# Reading an antibody interface with ThiS

The target is ThiS, a sulfur carrier protein from Gammaproteobacteria, and the binder is an antibody Fv. Nothing here was tested in an assay: structures and binding effects alike are model predictions.

Target: MKIQVNEQVVEVADNTNIERLLLQLDKPLMGSAVAVNQEVITRSQWESYIINEGDNISLFQAIAGG

Starting design: VH: EVQLLQSGAELVRPGALVKLSCKASGFTITDYYIHWVKQRPEQGLEWFGWILPEGGVIIYDPKFQGKASITADTSSNTAYLQLSSLTSEDTAVYYCAGAKDGELYIEYWGQGTSVTVSS VL: DVLMTQTPLSLPVSLGDQASISCRSSQSLLRSNGNNEIEWYLQKPGQSPKLLIYKASNRASGVPDRFSGSGSGTDFTLKISRVEAEDLGVYYCFQSNLLPPTFGGGTKLEIK

Computed backbone of the complex, before any changes:
């Protein structure tokens, strides 16, 4: 399925959750924040939140990455 | 007992820099999003940022970016707010507040820190 | 930004009256999970805000049952069935669902 991440098209497998998306994009699980369609999804919810086709995802990263 | 204890009042001159502290007790800040909220004298509440202290990711309201710098020290269970290039518009009470990871609502509030910018 | 419009701005009451405060959001606060993510806070004179209602209708711990929240989507109401002196202060609605989080302008509950 196709989604947008920070305004770029990304292809992911069906039933991908937010945690798997971050791992696929090589983003740290510590030091990230996520909104889906402007809705904040807190870190503890990432393993249970299933991404849908056409979702617009905003990723925020800590400066200097660890 | 759950508490957010903020540092004492600040009286400063224009152009100064201040760093305010917000120490948690009764819970660990790594399980929380720590919000910062401004309230000018006799005005309403204005959100301007939060931090997830574990990992240090921060979201600012764009109006406060450059003015405010939010940090946290997980080893001391303390969040910090630094305000720079102070003007009379920065005279306010600044609150820290906690929202547990998994919830979106703010549950706990600090007592607030008064910052007065006076020439 | 999501605009949170509270009415009235000032609400003078007598003790024992029912009070009703409205909050309207410029965008729906109904999340995909079915929750309406809106909160009500009371700020008493000289104090920090205190959580009264979360997720539109749930009373926070220690909040008397004379407080109730209702509404869905964009229209929300806080009701106080019998106003007591300890209820005086400024009431704020708040949403943290959509970035950036935003407060309503406040409603001052005062004795007439």
């Amino acid at each position: 399925m196709k989604i947008q991440v920070n305004e770029q098209v990304v292809e992911v497998a069906d039933n991908t959750n937010i945690e798997r998306l971050l791992l696929q994009l090589d983003k740290p699980l510590m030091g990230s924040a996520v909104a889906v369609n402007q809705e904040v999804i807190t870190r503890s919810q990432w393993e249970s939140y299933i991404i849908n086709e056409g979702d617009n995802i905003s990723l925020f990263q800590a400066i200097a990455g660890g | 007992e759950v508490q957010l204890l903020q540092s004492g009042a600040e009286l400063v001159r224009p152009g100064a820099l201040v760093k305010l502290s917000c120490k948690a007790s009764g819970f660990t800040i790594t399980d929380y999003y720590i919000h910062w909220v401004k309230q000018r004298p006799e005005q309403g509440l204005e959100w301007f940022g939060w931090i997830l202290p574990e990992g240090g990711v921060i979201i600012y309201d764009p109006k406060f970016q450059g003015k405010a710098s939010i940090t946290a020290d997980t080893s001391s269970n303390t969040a910090y707010l630094q305000l720079s290039s102070l003007t009379s518009e920065d005279t306010a009470v600044y609150y820290c507040a906690g929202a547990k990871d998994g919830e979106l609502y703010i549950e706990y509030w600090g007592q607030g820190t008064s910052v007065t910018v006076s020439s | 930004d999501v605009l949170m419009t509270q009415t009235p701005l000032s609400l003078p009451v007598s003790l024992g009256d029912q009070a009703s405060i409205s909050c309207r959001s410029s965008q729906s606060l109904l999340r995909s999970n079915g929750n309406n993510e809106i909160e009500w806070y009371l700020q008493k004179p000289g104090q920090s805000p205190k959580l009264l209602i979360y997720k539109a209708s749930n009373r926070a711990s220690g909040v008397p049952d004379r407080f109730s929240g209702s509404g869905s989507g964009t229209d929300f109401t806080l009701k106080i069935s019998r106003v007591e002196a300890e209820d005086l202060g400024v009431y704020y609605c708040f949403q943290s669902n959509l970035l950036p989080p935003t407060f309503g302008g406040g409603t001052k509950l005062e004795i007439k």

Residues are numbered sequentially along each chain, not by an antibody scheme. Heavy-chain CDR-H2 lies against target Met30 to Ala33, Phe60 and Gln61, while CDR-H1 and CDR-H3 meet Thr42 and the helix beginning at Arg43. The light chain follows the target loop from Gln38 to Val40. Each design is compared with the reference, the best so far, initially this one.

## 1. Heavy-chain V57I/G102T

Against the reference, V57I/G102T is predicted to lose on binding by a wide margin. Val57 packs against target Gly31 to Ala33, Phe60 and Gln61, and the Gly102 backbone hydrogen-bonds to Thr42 and Ser44. Added bulk may crowd either site, but the variant has no reliable pose to show this.

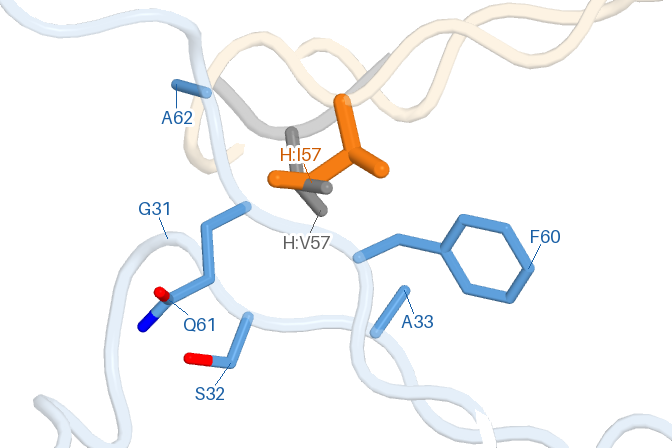
Heavy-chain V57I near target Gly31 to Ala33 and Phe60 to Ala62, with the old side chain gray, the new orange and target residues blue. Dashes in these pictures mark polar contacts in a single prediction; the description keeps to bonds found in a majority of the models.

## 2. Heavy-chain L52I, light-chain N97Y

The L52I/N97Y variant's affinity is estimated to be lower than the reference's. Leu52 rests on target Arg43, and Asn97 pairs backbone to backbone with Val40. The new complex cannot be placed with confidence, so the cause remains open.

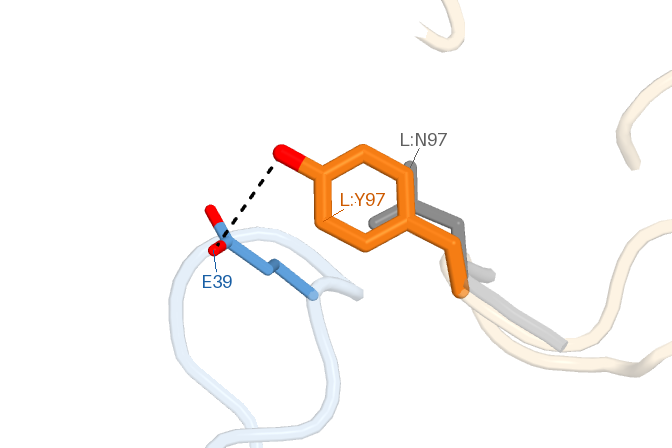
Light-chain N97Y beside target Glu39.

## 3. Heavy-chain T30H/Y33K

The T30H/Y33K variant is predicted to bind the target less well. In the reference, the Thr30 backbone and Tyr33 both hydrogen-bond to target Arg43, and Tyr33 touches Thr42. A lysine near Arg43 could be repelled, though the variant's pose is uncertain.

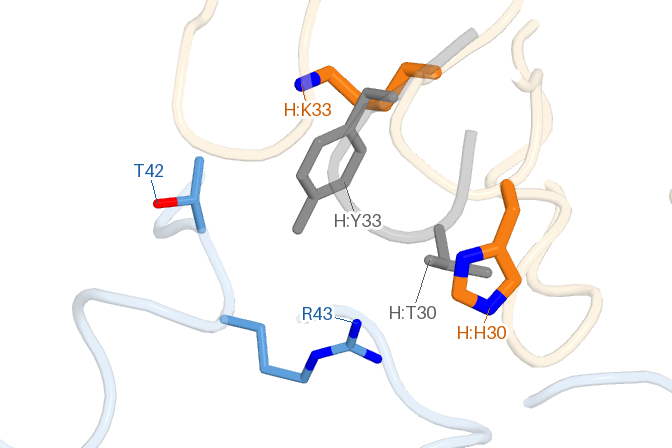
Heavy-chain T30H/Y33K near target Thr42 and Arg43.

## 4. Heavy-chain T30M/D101N

Carrying T30M/D101N, the binder is predicted to bind far worse. Asp101 forms a salt bridge with target Arg43 and hydrogen bonds along Thr42 to Ser44. Asparagine has a similar shape but no charge. That is a plausible cost, but Thr30 also changes and no dependable pose emerges.

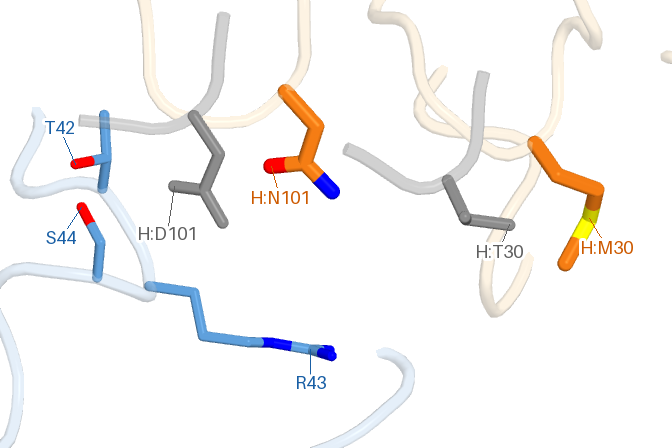
Heavy-chain T30M/D101N near target Thr42, Arg43 and Ser44.

## 5. Heavy-chain D101F, light-chain N97Q

The computed outcome of D101F/N97Q is a large loss of binding. Phenylalanine can supply neither the salt bridge nor the side-chain hydrogen bonds of Asp101, and glutamine lengthens the residue beside target Val40. The pose is again unresolved, but both designs that remove this acid fare badly.

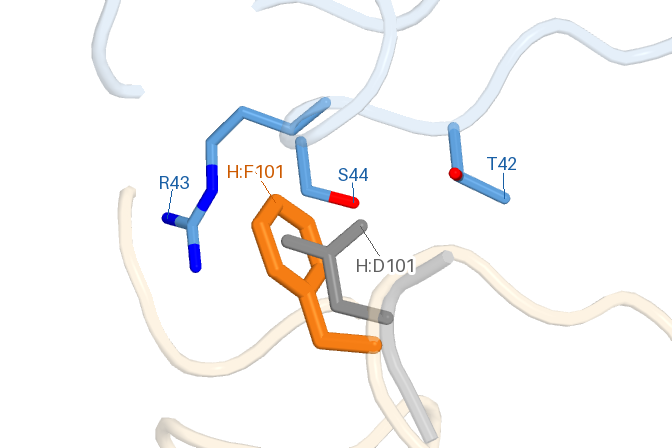
Heavy-chain D101F, laid onto the earlier design's pose, with target Thr42, Arg43 and Ser44.

## 6. Heavy-chain G102D, light-chain R31N

With G102D/R31N, the complex is expected to form far more readily. Local contacts do not explain this: Asp102 only grazes target Thr42 and Ser44, where glycine made hydrogen bonds, and Asn31 gives up arginine's bond to Val40 and hardly reaches Glu39.

The surroundings also shift. Heavy-chain Thr30 and Tyr33 release Arg43, while the Glu54 backbone bonds to it and Leu104 packs on Thr42. Light-chain Asn33 gains a hydrogen bond to Gln45. Both mutations enter the reference.

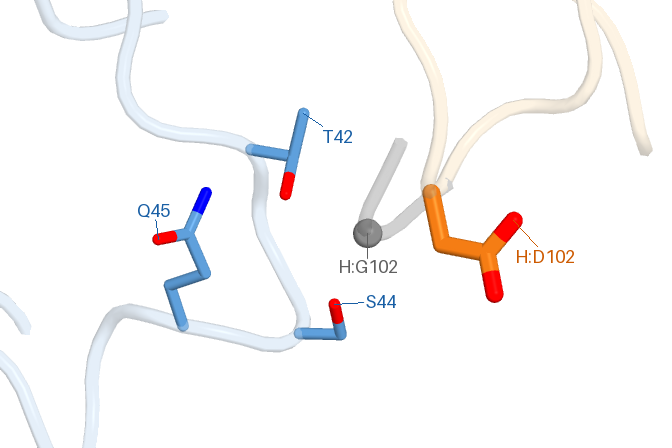
Heavy-chain G102D near target Thr42, Ser44 and Gln45.

## 7. Heavy-chain I58A/I59V

Against the reference, I58A/I59V is predicted to win on binding. Position 58 has no lasting target contact either way, and Val59 keeps isoleucine's contact with target Phe60. Heavy-chain Trp50 picks up Ala33 and Val57 picks up Gln61, suggesting that smaller side chains let CDR-H2 settle closer. Both are carried forward.

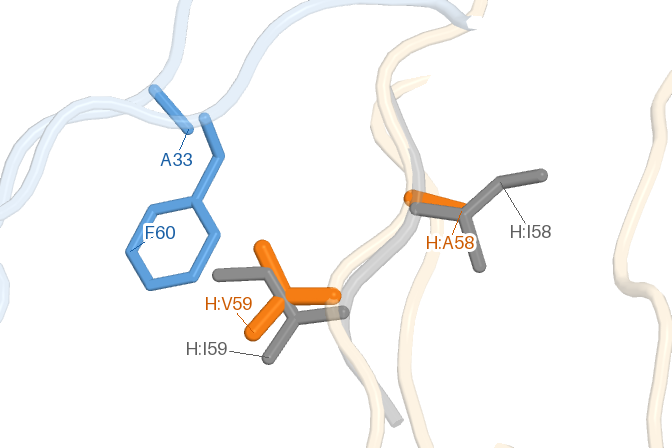
Heavy-chain I58A/I59V near target Ala33 and Phe60.

## 8. Heavy-chain G56N, light-chain S32R

For G56N/S32R, estimated affinity is lower than the reference's. Position 56 only brushes target Ala62 in either form. Ser32 hydrogen-bonds to Glu39 through backbone and side chain, whereas arginine reaches to Tyr49 instead. An opposite charge near an acid does not guarantee a salt bridge.

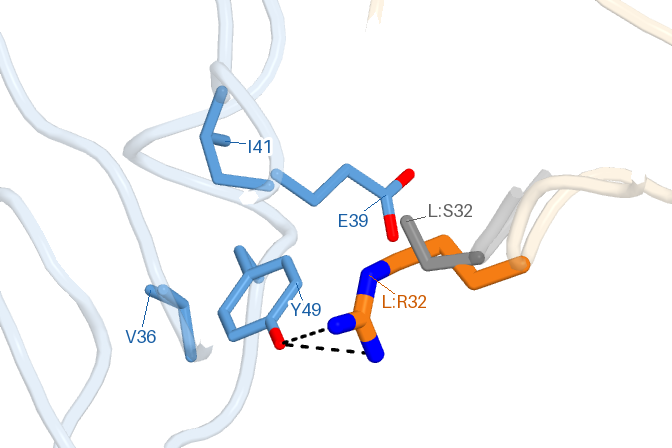
Light-chain S32R among target Val36, Glu39, Ile41 and Tyr49.

## 9. Heavy-chain D101E, light-chain P101L

The D101E/P101L variant is predicted to bind the target better. In the current reference, Asp101 makes only glancing contact with target Thr42. Glutamate, one carbon longer, packs there, bonds to the Arg43 backbone and restores the salt bridge. Heavy-chain Asp102 gains a hydrogen bond to Ser44, and light-chain Asn97 another to Val40.

Extra reach is a reasonable explanation, although light-chain Leu101 could help indirectly without steadily touching the target. This becomes the reference.

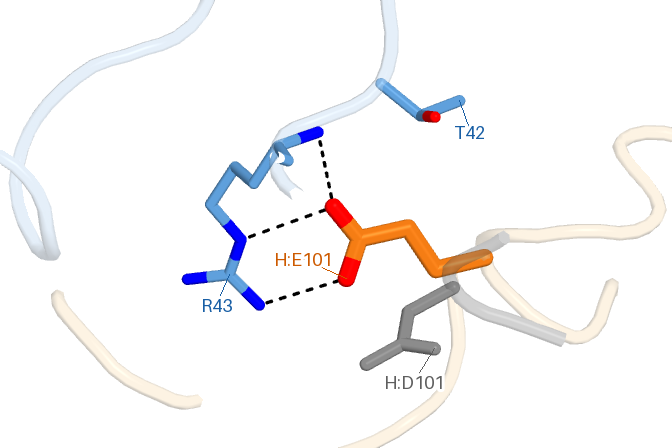
Heavy-chain D101E beside target Thr42 and Arg43.

## 10. Heavy-chain V59I/E101D

Carrying V59I/E101D, the binder is modelled to bind worse. Both mutations restore starting residues. Ile59 still meets target Phe60, but Asp101 loses Arg43, and Asp102 loses its bond to Ser44. This supports the case for glutamate's length without isolating it.

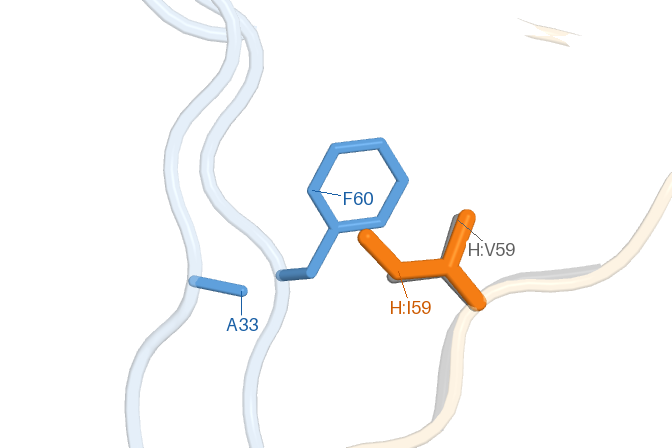
Heavy-chain V59I near target Ala33 and Phe60.

## 11. Heavy-chain L104V, light-chain L98Q

The predicted outcome of L104V/L98Q is weaker binding. The shorter Val104 touches target Val40 instead of Thr42. Leu98 lies against Gln38 and Glu39, but glutamine keeps only Gln38, and light-chain Asn97 and Leu99 each lose a hydrogen bond. Leucine may help seat this loop.

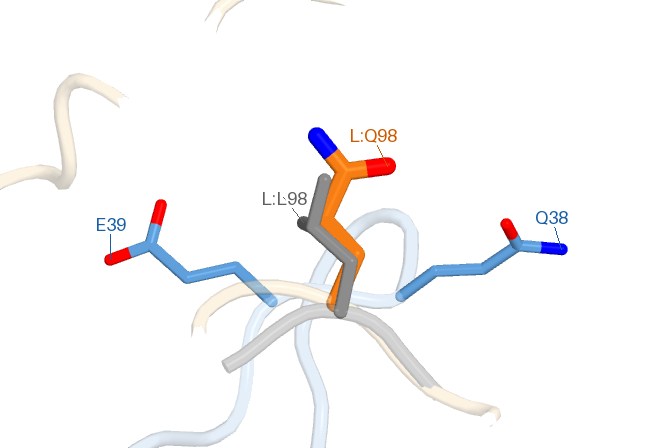
Light-chain L98Q beside target Gln38 and Glu39.

## 12. Heavy-chain D102Y, light-chain N31F

With D102Y/N31F, the complex is expected to form less readily. Phe31 packs on target Glu39, as Asn31 now does. Tyr102 loses aspartate's hydrogen bond to Ser44, and light-chain Asn33 releases Gln45. The rings seem to add little in exchange for these polar contacts.

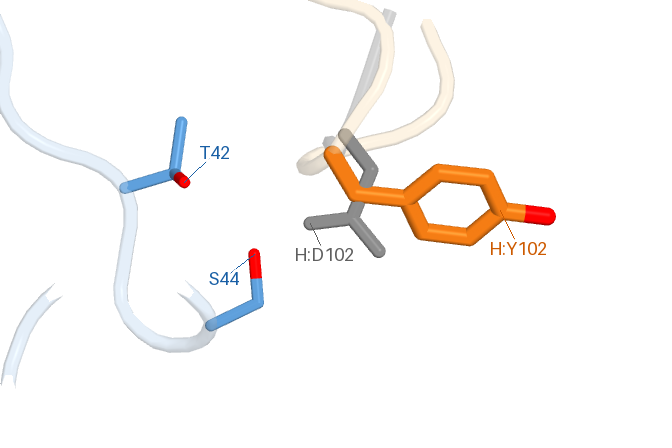
Heavy-chain D102Y near target Thr42 and Ser44.

## 13. Heavy-chain L104W, light-chain L99K

L104W/L99K is predicted to lose heavily on binding. Trp104 covers target Val40 as well as Thr42. Lys99 keeps Phe60 and hydrogen-bonds to Gln38, but trades Val40 for Ala35. Heavy-chain Asp102 and light-chain Asn97 each lose a hydrogen bond. A charge on a hydrophobic patch, or tryptophan's bulk, may outweigh the new contacts.

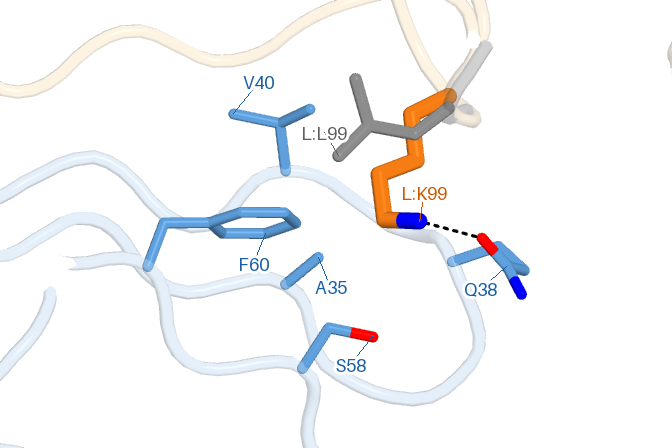
Light-chain L99K among target Ala35, Gln38, Val40, Ser58 and Phe60.

## 14. Heavy-chain E54Y, light-chain N97T

The E54Y/N97T variant's affinity is estimated to be close to the reference's. Tyr54 preserves the packing on target Met30 and the backbone bond to Arg43. Thr97 loses the side-chain bond to Val40 but keeps the backbone pairing. Reliance on backbone contacts may explain the tolerance. The reference stays.

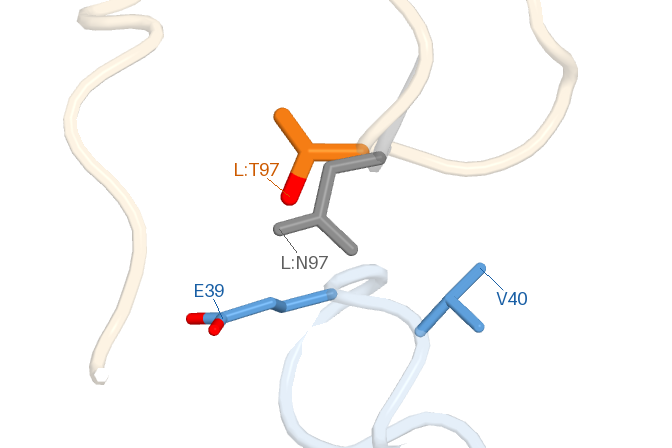
Light-chain N97T beside target Glu39 and Val40.

## 15. Heavy-chain G55Y/V57A

The G55Y/V57A variant is expected to bind the target much worse. Tyr55 packs on target Met30 and Gly31, which glycine scarcely reaches. However, Ala57 retains only Gln61 from valine's broad patch, and heavy-chain Trp50 leaves Ala33. Added contact at the edge apparently cannot replace this packing.

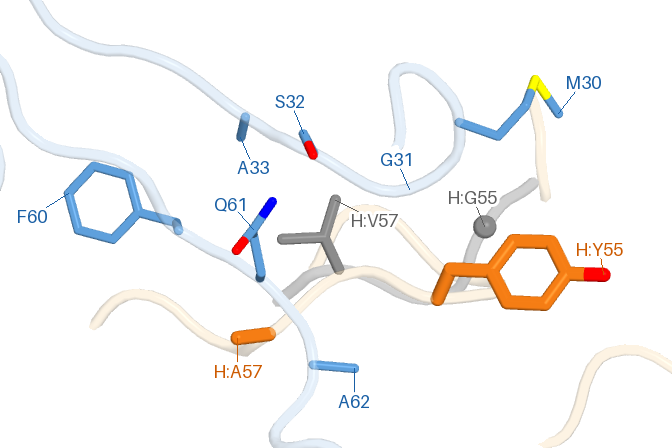
Heavy-chain G55Y/V57A near target Met30 to Ala33 and Phe60 to Ala62.

## 16. Heavy-chain Y33N, light-chain L98V

Carrying Y33N/L98V, the binder is predicted to bind worse. Heavy-chain Asn33 loses tyrosine's faint contact with target Val40 and Thr42. Val98 keeps Gln38 but loses Glu39, and light-chain Asn97 drops a bond to Val40, echoing design 11. Heavy-chain Glu54 gains a salt bridge to Arg43, which appears not to compensate.

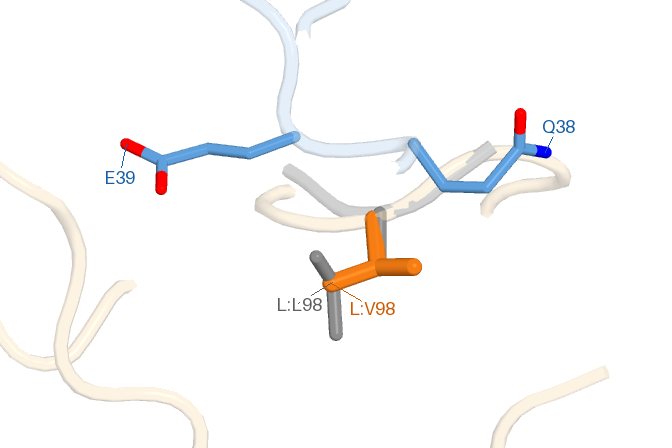
Light-chain L98V beside target Gln38 and Glu39.

## 17. Light-chain N33S/N97S

The computed outcome of N33S/N97S is essentially unchanged binding. Ser33 still hydrogen-bonds to target Gln45. Ser97, like threonine earlier, keeps only the backbone pairing with Val40, suggesting that asparagine's extra bond is dispensable. Neither mutation is adopted.

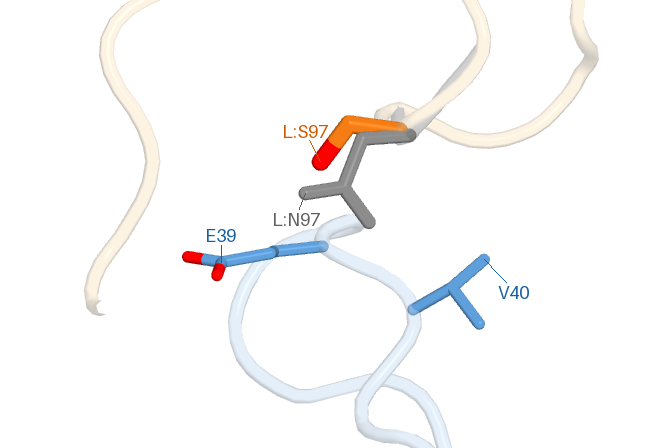
Light-chain N97S beside target Glu39 and Val40.

## 18. Heavy-chain W50V/D102H

With W50V/D102H, the complex is expected to form far less readily. His102 preserves the bond to target Ser44, but Val50 loses tryptophan's packing on Ala33 and Val40, and light-chain Asn97 no longer bonds to Val40. The missing ring is the likelier cause, though the lost acid may contribute.

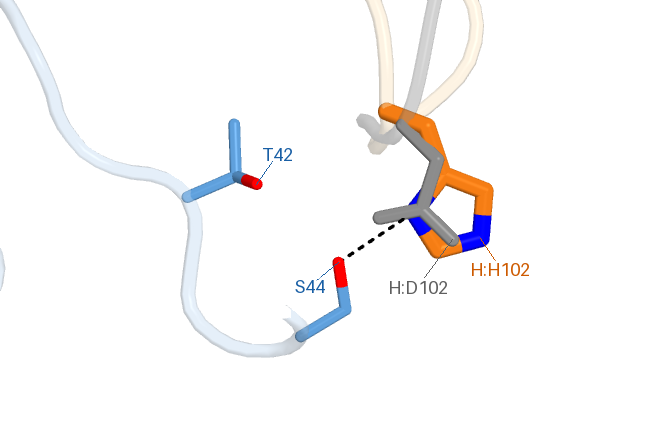
Heavy-chain D102H near target Thr42 and Ser44.

## What ThiS asks of a binder

Design 9 is the best overall, with a confidently modelled interface and predicted binding far better than the start. It carries heavy-chain I58A/I59V/D101E/G102D and light-chain R31N/P101L.

Final design: VH: EVQLLQSGAELVRPGALVKLSCKASGFTITDYYIHWVKQRPEQGLEWFGWILPEGGVAVYDPKFQGKASITADTSSNTAYLQLSSLTSEDTAVYYCAGAKEDELYIEYWGQGTSVTVSS VL: DVLMTQTPLSLPVSLGDQASISCRSSQSLLNSNGNNEIEWYLQKPGQSPKLLIYKASNRASGVPDRFSGSGSGTDFTLKISRVEAEDLGVYYCFQSNLLPLTFGGGTKLEIK

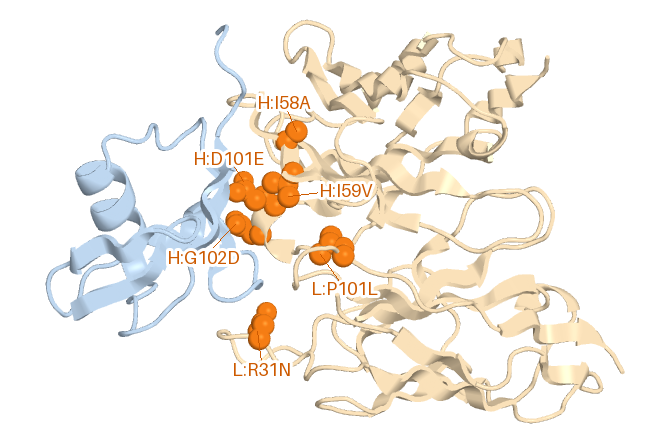
The final complex, with the target pale blue, the binder pale orange and side chains that differ from the start as orange spheres.

Because mutations come in pairs, individual preferences are inferences. At target Thr42 to Ser44, the predictions favor acids: heavy-chain Glu101 to reach Arg43 and Asp102 to bond with Ser44, with Leu104 packing on Thr42. Across Ala33, Val40 and Phe60, they favor well-fitted hydrophobic side chains: heavy-chain Trp50, Val57 and Val59, and light-chain Leu99.

Along target Gln38 to Val40, they favor light-chain Leu98, small polar residues at 31 and 32, and backbone pairing at 97, where asparagine, threonine and serine all serve. They weigh against removing the acid at heavy-chain 101, shrinking Trp50 or Val57, placing large rings at heavy-chain 102 or 104, and introducing long basic side chains at light-chain 32 or 99.